# Nanobody variants against Gp90

Target sequence, Gp90 (possibly a single domain of it): MRKIERQMNTAISNGVDFKSSNTEVISYTNSSDVFLHGNLIARIGETWIELFDGGWQTNTTKSRLNAILAEHGCGNECVFQKNFQWFVNINNGKNEMSTVPFFSGMRLN

Starting binder, a nanobody of 124 residues: QVQLVETGGGLVQPGGSLRLSCTASGFNSSNYTMNWVRQAPGKGLEWLSLITGSEGDTSYADSVKGRFTISRDNAKNTLYLQMNSLQPDDTAVYFCARSSYKAVPGPVGFLKHWGQGTQVTVSS

Co-folded model of the target and the binder:
């Protein structure tokens, strides 16, 4: 996990604002918004996570999303690319995984 | 860095009571579902209870329902387990753990953030 991604995750965990380089966390009462280059890439609440591509499906965006899922997701959840398409591995809460197509704004809950 | 520290374990006689504490640091526990889990000697992990962050809803395993009460103090970032009517079968190491966004009663294999545990021994 990159240093900026650890800092991002710490801000999410503590419910505080963070901004460094291209990455920003804006904290609300019961959720956090995460921006990359000023574009929304994630929202994190107690019982849900929403994923966005920020308009650009870049390796940096995928790296930020995977850092978020590694810390705040259910075990082994990730975003990956196959045949130029993004997919998400989703854990049902019992380490039974399913793979679904990624779409911007999708909610994990 | 997320840290959880359990305290309050010890030796207690059958029928006795004990309150465990779990102090959280590196995160605001009021925004997370928190769990108690135990491991008896030679046994696997047993989920005991959870409390949700924003709603404060609670759930209990059948083995402890009516005897154990989960609660928390958001000002102290601390989780509690009140254990009454303790029996020798309650002897275990007790852990607190933070859920992900997917808080499911029972399964513990996906929990990532655990304390070190505190020993509870129920013996004459």
């Amino acid at each position: 996990m990159r240093k900026i991604e650890r800092q991002m995750n710490t801000a999410i965990s503590n419910g505080v604002d963070f901004k460094s380089s291209n990455t920003e966390v804006i904290s609300y009462t019961n959720s956090s918004d995460v921006f990359l280059h000023g574009n929304l890439i994630a929202r994190i609440g107690e019982t849900w996570i929403e994923l966005f591509d920020g308009g650009w499906q870049t390796n940096t965006t995928k790296s930020r999303l995977n850092a978020i899922l590694a810390e705040h997701g259910c075990g082994n959840e990730c975003v990956f690319q196959k045949n130029f398409q993004w997919f998400v591995n989703i854990n049902n809460g019992k380490n039974e995984m399913s793979t679904v197509p990624f779409f911007s704004g999708m909610r994990l809950n | 860095q997320v840290q959880l520290v359990e305290t309050g374990g010890g030796l207690v006689q059958p029928g006795g009571s004990l309150r465990l504490s779990c102090t959280a640091s590196g995160f605001n526990s009021s925004n997370y579902t928190m769990n108690w889990v135990r491991q008896a000697p030679g046994k696997g992990l047993e989920w005991l209870s959870l409390i949700t962050g924003s709603e404060g809803d609670t759930s209990y395993a059948d083995s402890v329902k009516g005897r154990f009460t989960i609660s928390r103090d958001n000002a102290k970032n601390t989780l509690y387990l009140q254990m009454n009517s303790l029996q020798p079968d309650d002897t275990a190491v007790y852990f607190c753990a933070r859920s992900s966004y997917k808080a499911v009663p029972g399964p513990v294999g996906f929990l990532k953030h655990w304390g070190q545990g505190t020993q509870v021994t129920v013996s004459s």

The site on Gp90 included helical residues S13, N14 and A70 to H72, the strand and loop segment from G45 to I49, loop residues G73, C74 and E77, the stretch from N91 to N95, and L108 and N109 at the end of the chain. Numbering is sequential along each chain and follows no antibody scheme.

In the starting model, the binder's CDR1 loop lay against target S13 and N14, and both CDR1 and CDR2 hydrogen-bonded to target E46. CDR3 covered most of the remaining site. All structures and binding effects described here were predicted, and none was measured. Each variant was made from and compared with the parent sequence, meaning the best design up to that point.

## CDR3 along target E71, C74 and K94

R98Y was computed to be strongly unfavorable. Binder R98, at the base of CDR3, had formed a salt bridge with target E71, and the variant could not be placed reliably on the target. Tyrosine lacks arginine's charge and flexible reach, so either the lost pairing or a poor fit of the ring may have been responsible.

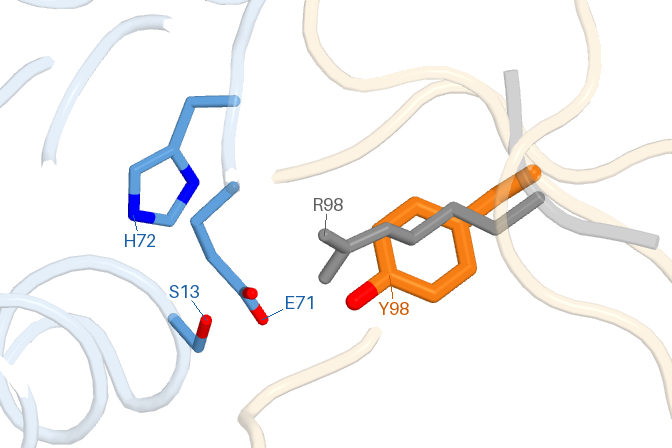
R98Y beside target S13, E71 and H72, with the old side chain in gray, the new one in orange and target residues in blue. Here and below, any dashes link polar atoms that lie close in one sampled model; the text goes by what most predictions agree on, which may be fewer bonds.

F27S+S100L+Y101A was heavily disfavored by the calculation. In the parent sequence, F27 in CDR1 rested on target S13, and S100 in CDR3 on target C74. Binder Y101 sat among target T47, W48, I49, G73, C74, L108 and N109 and hydrogen-bonded to E77. The variant had no dependable binding geometry. Removing both aromatic rings probably cost much packing, though the effects of the three replacements could not be separated.

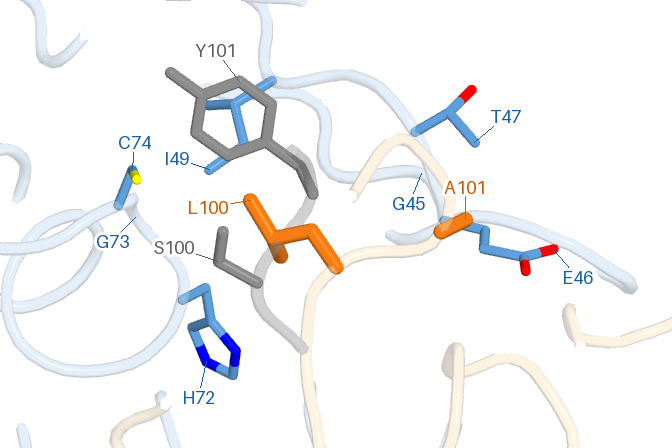
Y101A and S100L, overlaid on the parent's pose, near target G45 to T47, I49 and H72 to C74.

P107S was predicted to be helpful, and the variant became the parent sequence. The CDR3 proline had leaned on target K94, whereas serine made no consistent contact in this model. Nearby, binder K102 exchanged its packing against target N91 for a hydrogen bond to that residue's backbone. Releasing proline's constraint on the chain may have let the loop settle more comfortably.

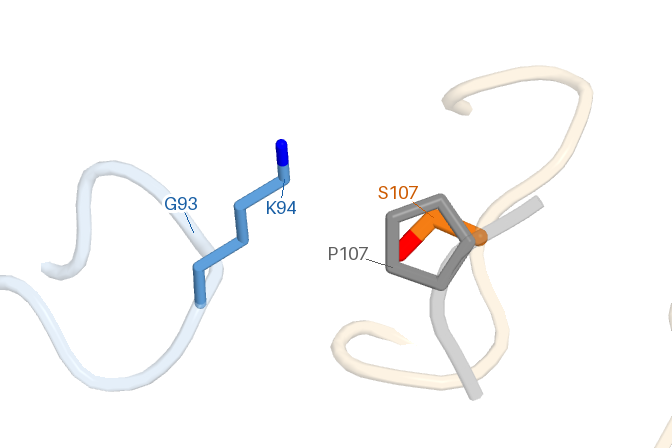
P107S with target G93 and K94.

## The CDR loops around target E46 to I49

The calculation strongly disfavored T52R+Y101N. Binder position 52, in CDR2, only grazed the target with either side chain. Binder N101 lost the tyrosine's contacts with target C74, E77, L108 and N109, and instead hydrogen-bonded to G45, W48 and H72. Binder K102 took up a salt bridge with target E77, while binder G26 lost its backbone bond to target N14. This rearrangement suggested that new polar bonds were a poor substitute for the ring, although T52R may have contributed.

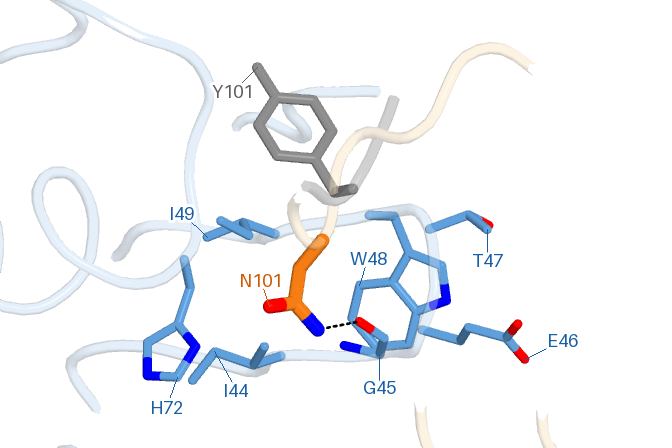
Y101N among target I44 to I49 and H72.

N28I+Y101R+K102I was predicted to be very harmful. Binder N28 had bonded to target S13 backbone to backbone, an interaction that isoleucine could in principle keep. The CDR3 replacements looked more disruptive: they put a charge in place of the Y101 ring and removed the lysine that lay against target C74 and N109 and bonded to N91. No reliable complex emerged to test that reading.

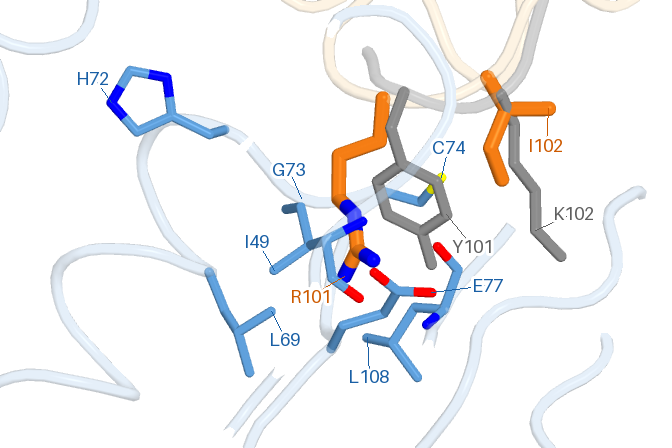
Y101R and K102I, superimposed on the parent's pose, with target I49, L69, H72 to C74, E77 and L108.

For S29I+T52S, the computed effect was unfavorable. Binder position 29 in CDR1 had no lasting target contact before or after, and position 52 stayed at the margin of target E46. Hydrogen bonds were lost elsewhere, from binder G26 to target N14 and from binder H113 to target E71. Contacts at the replaced positions did not explain the result.

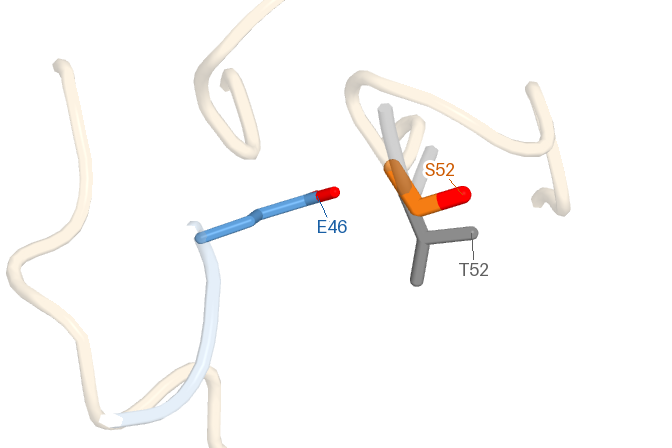
T52S next to target E46.

Y101K was computed to be highly unfavorable. Much like asparagine, lysine lay toward target I44, G45 and H72, while its neighbor K102 paired with target E77. The hydrogen bonds from binder G26 and H113 also disappeared. This single replacement isolated the importance of Y101, and suggested that a slender, charged chain could not reproduce the broad packing and polar tip of tyrosine.

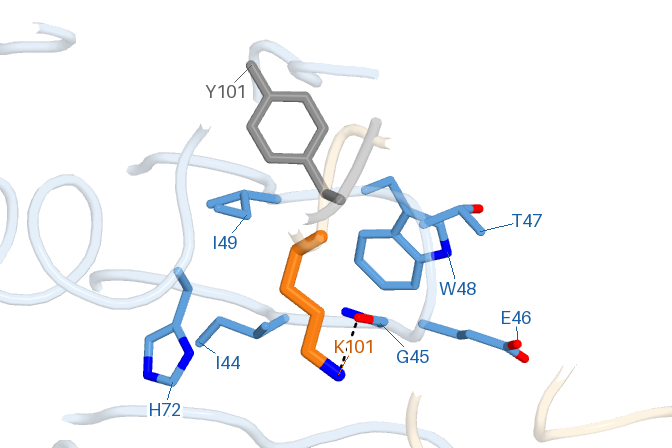
Y101K with target I44 to I49 and H72.

## CDR3 against target A70 to C74 and the G93 loop

F110V+K112R was predicted to be harmless but brought no gain, so the parent sequence was kept. Binder V110 retained the phenylalanine's packing against target C74 and G93 and traded N92 for K94. Binder K112 had hydrogen-bonded to the backbones of target A70 and G73, whereas arginine reached only A70. The bond from binder H113 to target E71 was also lost. Keeping a hydrophobic residue and a positive charge apparently sufficed in this combination.

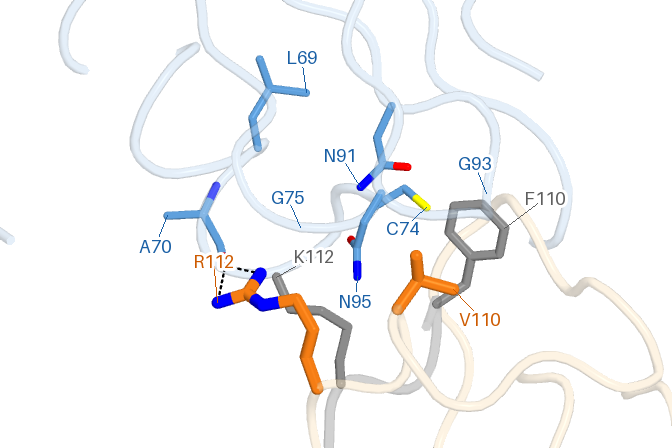
K112R and F110V near target L69, A70, C74, G75, N91, G93 and N95.

S100G was disfavored by the calculation. The binder's serine had rested against target C74, while glycine only brushed E46, H72 and G73. Binder K112 gained contact with target C74, and binder H113 lost its bond to target E71. Glycine may have left a small gap or loosened the backbone immediately before Y101.

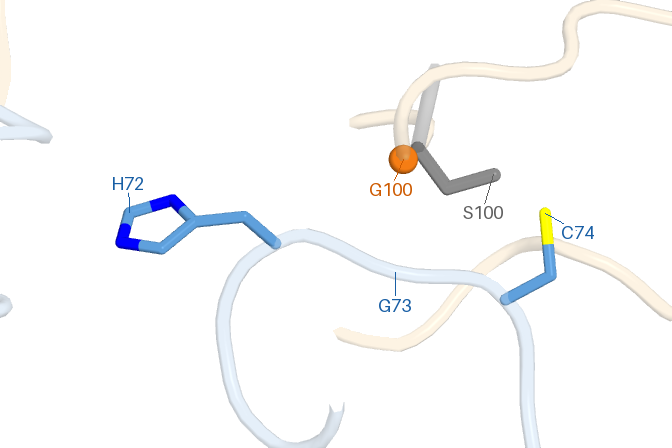
S100G beside target H72, G73 and C74.

G53Y+K112E was predicted to be severely harmful. Binder G53 in CDR2 had offered a backbone hydrogen bond to target E46, and K112 had bonded to the target backbone at A70 and G73. The variant's placement was uncertain. Glutamate cannot donate hydrogen bonds to backbone carbonyls as lysine can, and tyrosine might have crowded the CDR2 turn, so either replacement could have been at fault.

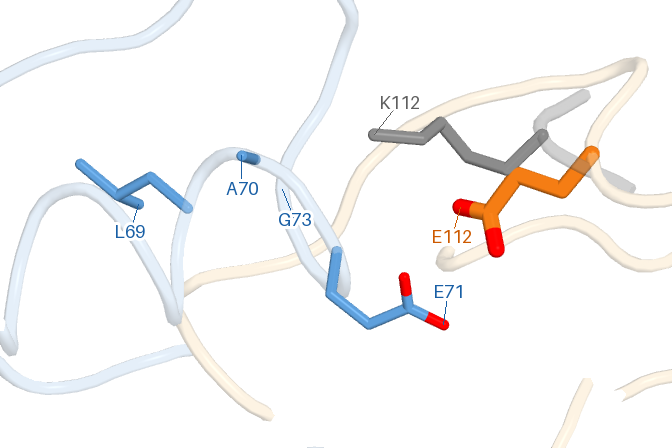
K112E, laid over the parent's pose, with target L69, A70, E71 and G73.

The calculation heavily disfavored F27T+N28Y+S100Y. Binder F27 and N28 had held the target at S13 and N14, and S100 had fitted against target C74. No trustworthy pose remained. Both variants that enlarged position 100 behaved this way, hinting at limited room, but both also removed F27 and carried a further replacement.

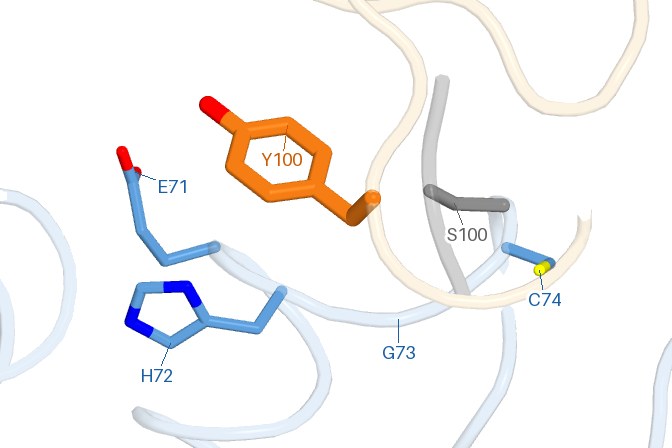
S100Y with target E71 to C74.

S54A+A103I+F110D was computed to be favorable, and all three replacements were carried forward. In CDR2, A54 kept the backbone bond to target E46 while giving up the serine's side-chain bond. In CDR3, I103 came lightly against target T47, where alanine had made no regular contact. Binder D110 replaced the ring's packing against target C74, N92 and G93 with a backbone-to-backbone bond to G93. Binder V104 and K112 gained packing against target G93 and G73 respectively, and K102 lost its bond to target N91. The gain could not be assigned to any one replacement, and the new bond at position 110 did not involve the acidic side chain.

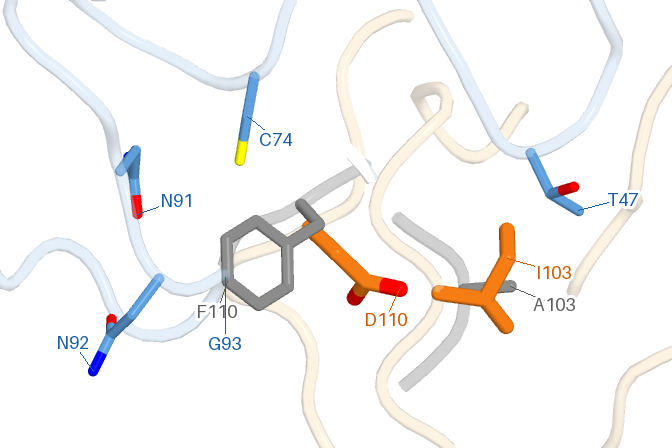
F110D and A103I with target T47, C74 and N91 to G93.

S29F+D110I was strongly favored by the calculation and became the parent sequence. Binder I110 restored packing against target C74 and G93, and K102 also gained contact with that glycine. A branched hydrocarbon plausibly suited this small, uncharged surface better than a carboxylate. Binder F29, like the serine before it, had no persistent target contact, although an indirect contribution remained possible. The improvement came despite the loss of contacts from binder G26, R98 and S100 to target N14, E71 and C74 respectively, so the R98 salt bridge appeared dispensable in this background.

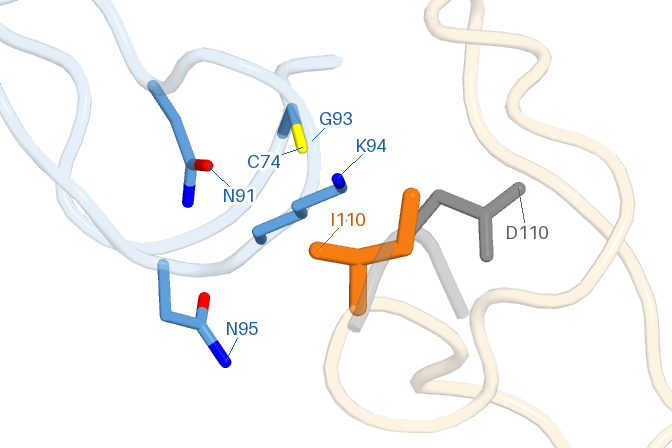
D110I near target C74, N91 and G93 to N95.

## CDR1 and CDR3 around target S13, E46 and H72

Y32R was predicted to be harmless, with no advantage, and was not adopted. The CDR1 tyrosine had skimmed target I12, S13, E46 and H72, and arginine stayed loosely near E46 and H72. Binder F27 lost its contacts with target S13 and N14 without an evident net cost. A positive charge near the target's acidic E46 may have compensated, though no salt bridge was seen.

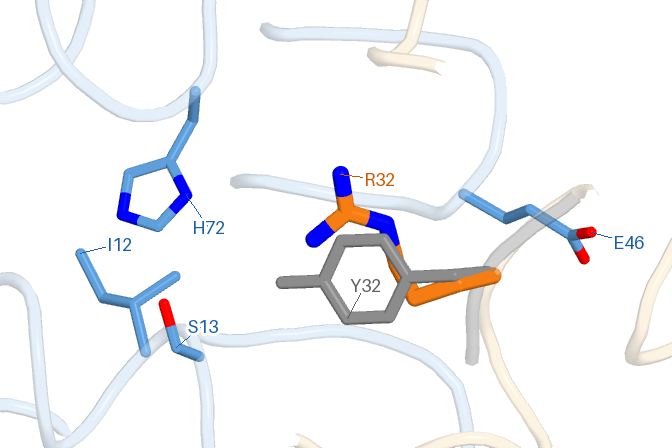
Y32R with target I12, S13, E46 and H72.

For Y101L, the computed effect was very unfavorable. The binder's tyrosine had still spanned the pocket from target T47 to N109, and the leucine variant found no well-defined pose. Leucine is hydrophobic but has neither a flat ring nor a hydroxyl for target E77, so nonpolar character alone seemed insufficient here.

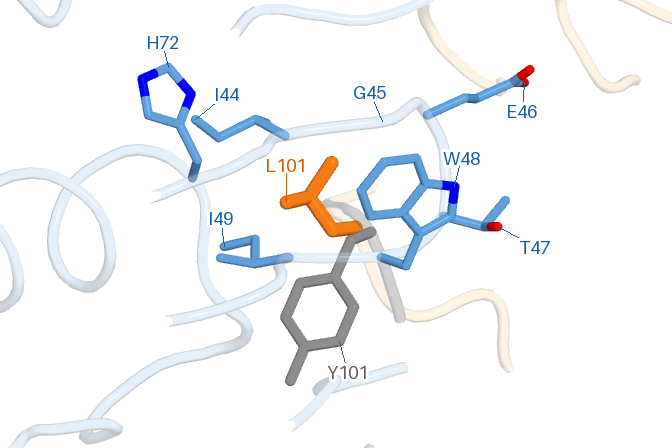
Y101L among target I44 to I49 and H72.

T33I+Y101R was predicted to be highly harmful. Binder T33 in CDR1 had hydrogen-bonded to target E46 through both backbone and side chain, whereas isoleucine simply lay against E46 and T47. Binder R101 reached the backbones of target I12 and G45 and lost the contacts with C74, E77, L108 and N109. Binder K102 again paired with target E77, leaving N92, and binder F27 came away from target S13 and N14. The resemblance to Y101K pointed to position 101, with a possible added cost from T33I.

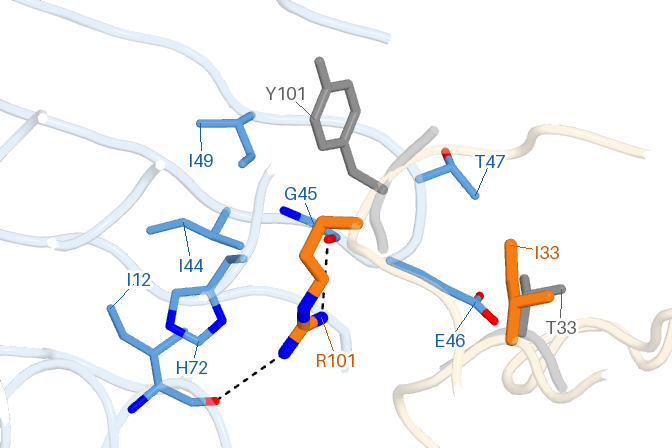
Y101R and T33I with target I12, I44 to T47, I49 and H72.

The calculation disfavored Y32Q. Of the tyrosine's light contacts, glutamine kept only the one with target E46. Binder F27 lost its hold on target S13 and N14, and K112 lost its bond to target A70. The F27 contacts had also vanished with Y32R, so their loss alone was an unlikely explanation. Glutamine perhaps offered neither the surface of tyrosine nor the charge of arginine.

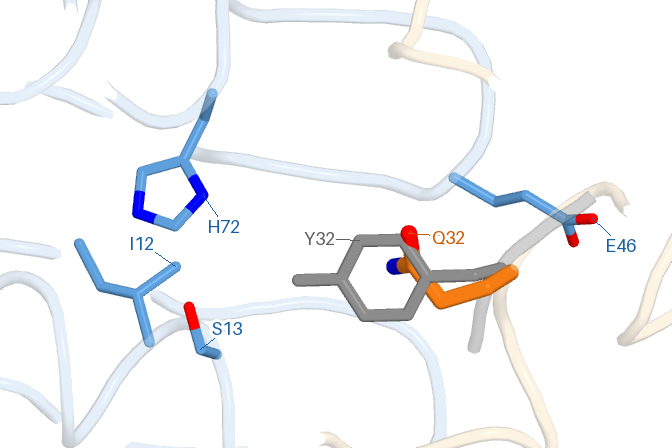
Y32Q beside target I12, S13, E46 and H72.

## Contacts with the target backbone near A70 and N91

K112R was computed to be strongly unfavorable. The binder's lysine had bonded to the backbones of target A70 and G73, near the end of a helix, and the variant could not be positioned with confidence. The same replacement had been tolerated alongside F110V in an earlier parent sequence. Its effect therefore seemed to depend on the surrounding residues, possibly including position 110, but the contacts did not show how.

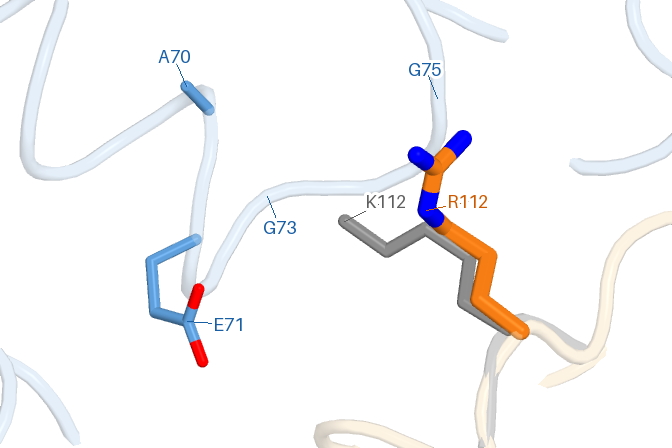
K112R, overlaid on the parent's pose, with target A70, E71, G73 and G75.

G26Y+N31Y+K102H was heavily disfavored by the calculation. In CDR1, position 26 remained only marginally in touch with target N14. Binder Y31 turned the asparagine's faint contacts into packing against target G15 and T29 and hydrogen bonds to the backbones of target Y28 and T29. In CDR3, H102 kept the lysine's partners and added a bond to the backbone of target N92. Target C74 regained contact with binder S100 but lost it with I110. These richer contacts did not account for the outcome, which might have reflected the loss of lysine's charge or glycine's backbone freedom.

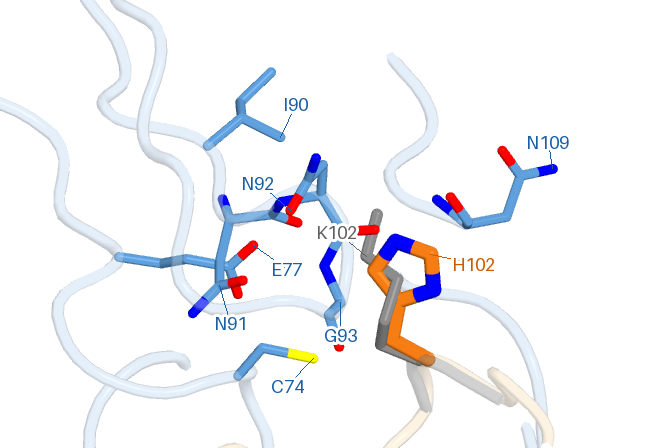
K102H with target C74, E77, I90 to G93 and N109.

## The whole interface

The best design overall was the parent sequence established by S29F+D110I. It differed from the start by S29F+S54A+A103I+P107S+F110I and was strongly favored over it by the calculation, with a confidently predicted interface. In its final model, binder I103 lay against target T47 and V104 against target G93. Binder S107 hydrogen-bonded to the backbone of target G93, and the backbone of binder G109 bonded to target N95.

Final binder sequence: QVQLVETGGGLVQPGGSLRLSCTASGFNFSNYTMNWVRQAPGKGLEWLSLITGAEGDTSYADSVKGRFTISRDNAKNTLYLQMNSLQPDDTAVYFCARSSYKIVPGSVGILKHWGQGTQVTVSS

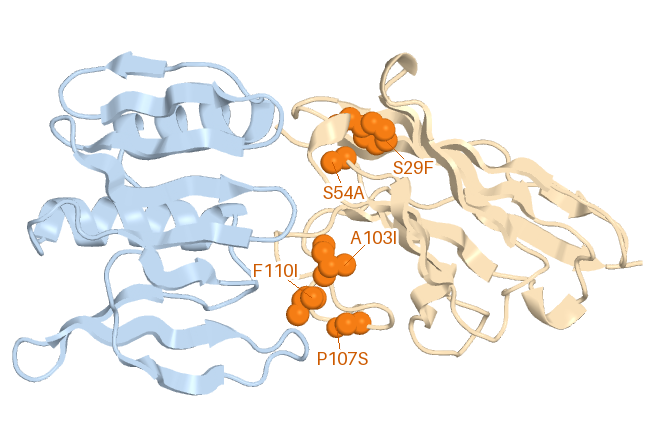
The whole final complex, with the target in pale blue, the binder in pale orange and side chains that differ from the start as orange spheres.

The predictions most clearly favored tyrosine at binder position 101, with its ring between the target's T47 to I49 segment, G73, C74 and chain end, and its hydroxyl available to E77. Lysine and leucine were each strongly disfavored there, as was every combination containing alanine, asparagine or arginine. Around this anchor, the favored designs kept a small serine at 100 and lysines at 102 and 112, which bonded to the target backbone. Arginine was preferred to tyrosine at 98, even though its salt bridge did not persist.

Toward target C74 and the G93 loop, the predictions favored serine over proline at binder position 107. The best design also had isoleucines at 103 and 110 and phenylalanine at 29, each supported only in combination. Target E46 was met by binder T33 and the CDR2 backbone at 53 and 54, and target S13 and N14 by binder F27 and N28. Binder position 32 accepted tyrosine or arginine.

The calculations argued against replacing binder Y101, against glycine at 100 or glutamine at 32, and against assuming that arginine can stand in for K112. Less directly, they warned against bulk at 53 or 100, an acid at 112 and the loss of K102. Extra hydrogen bonds did not by themselves improve predicted binding.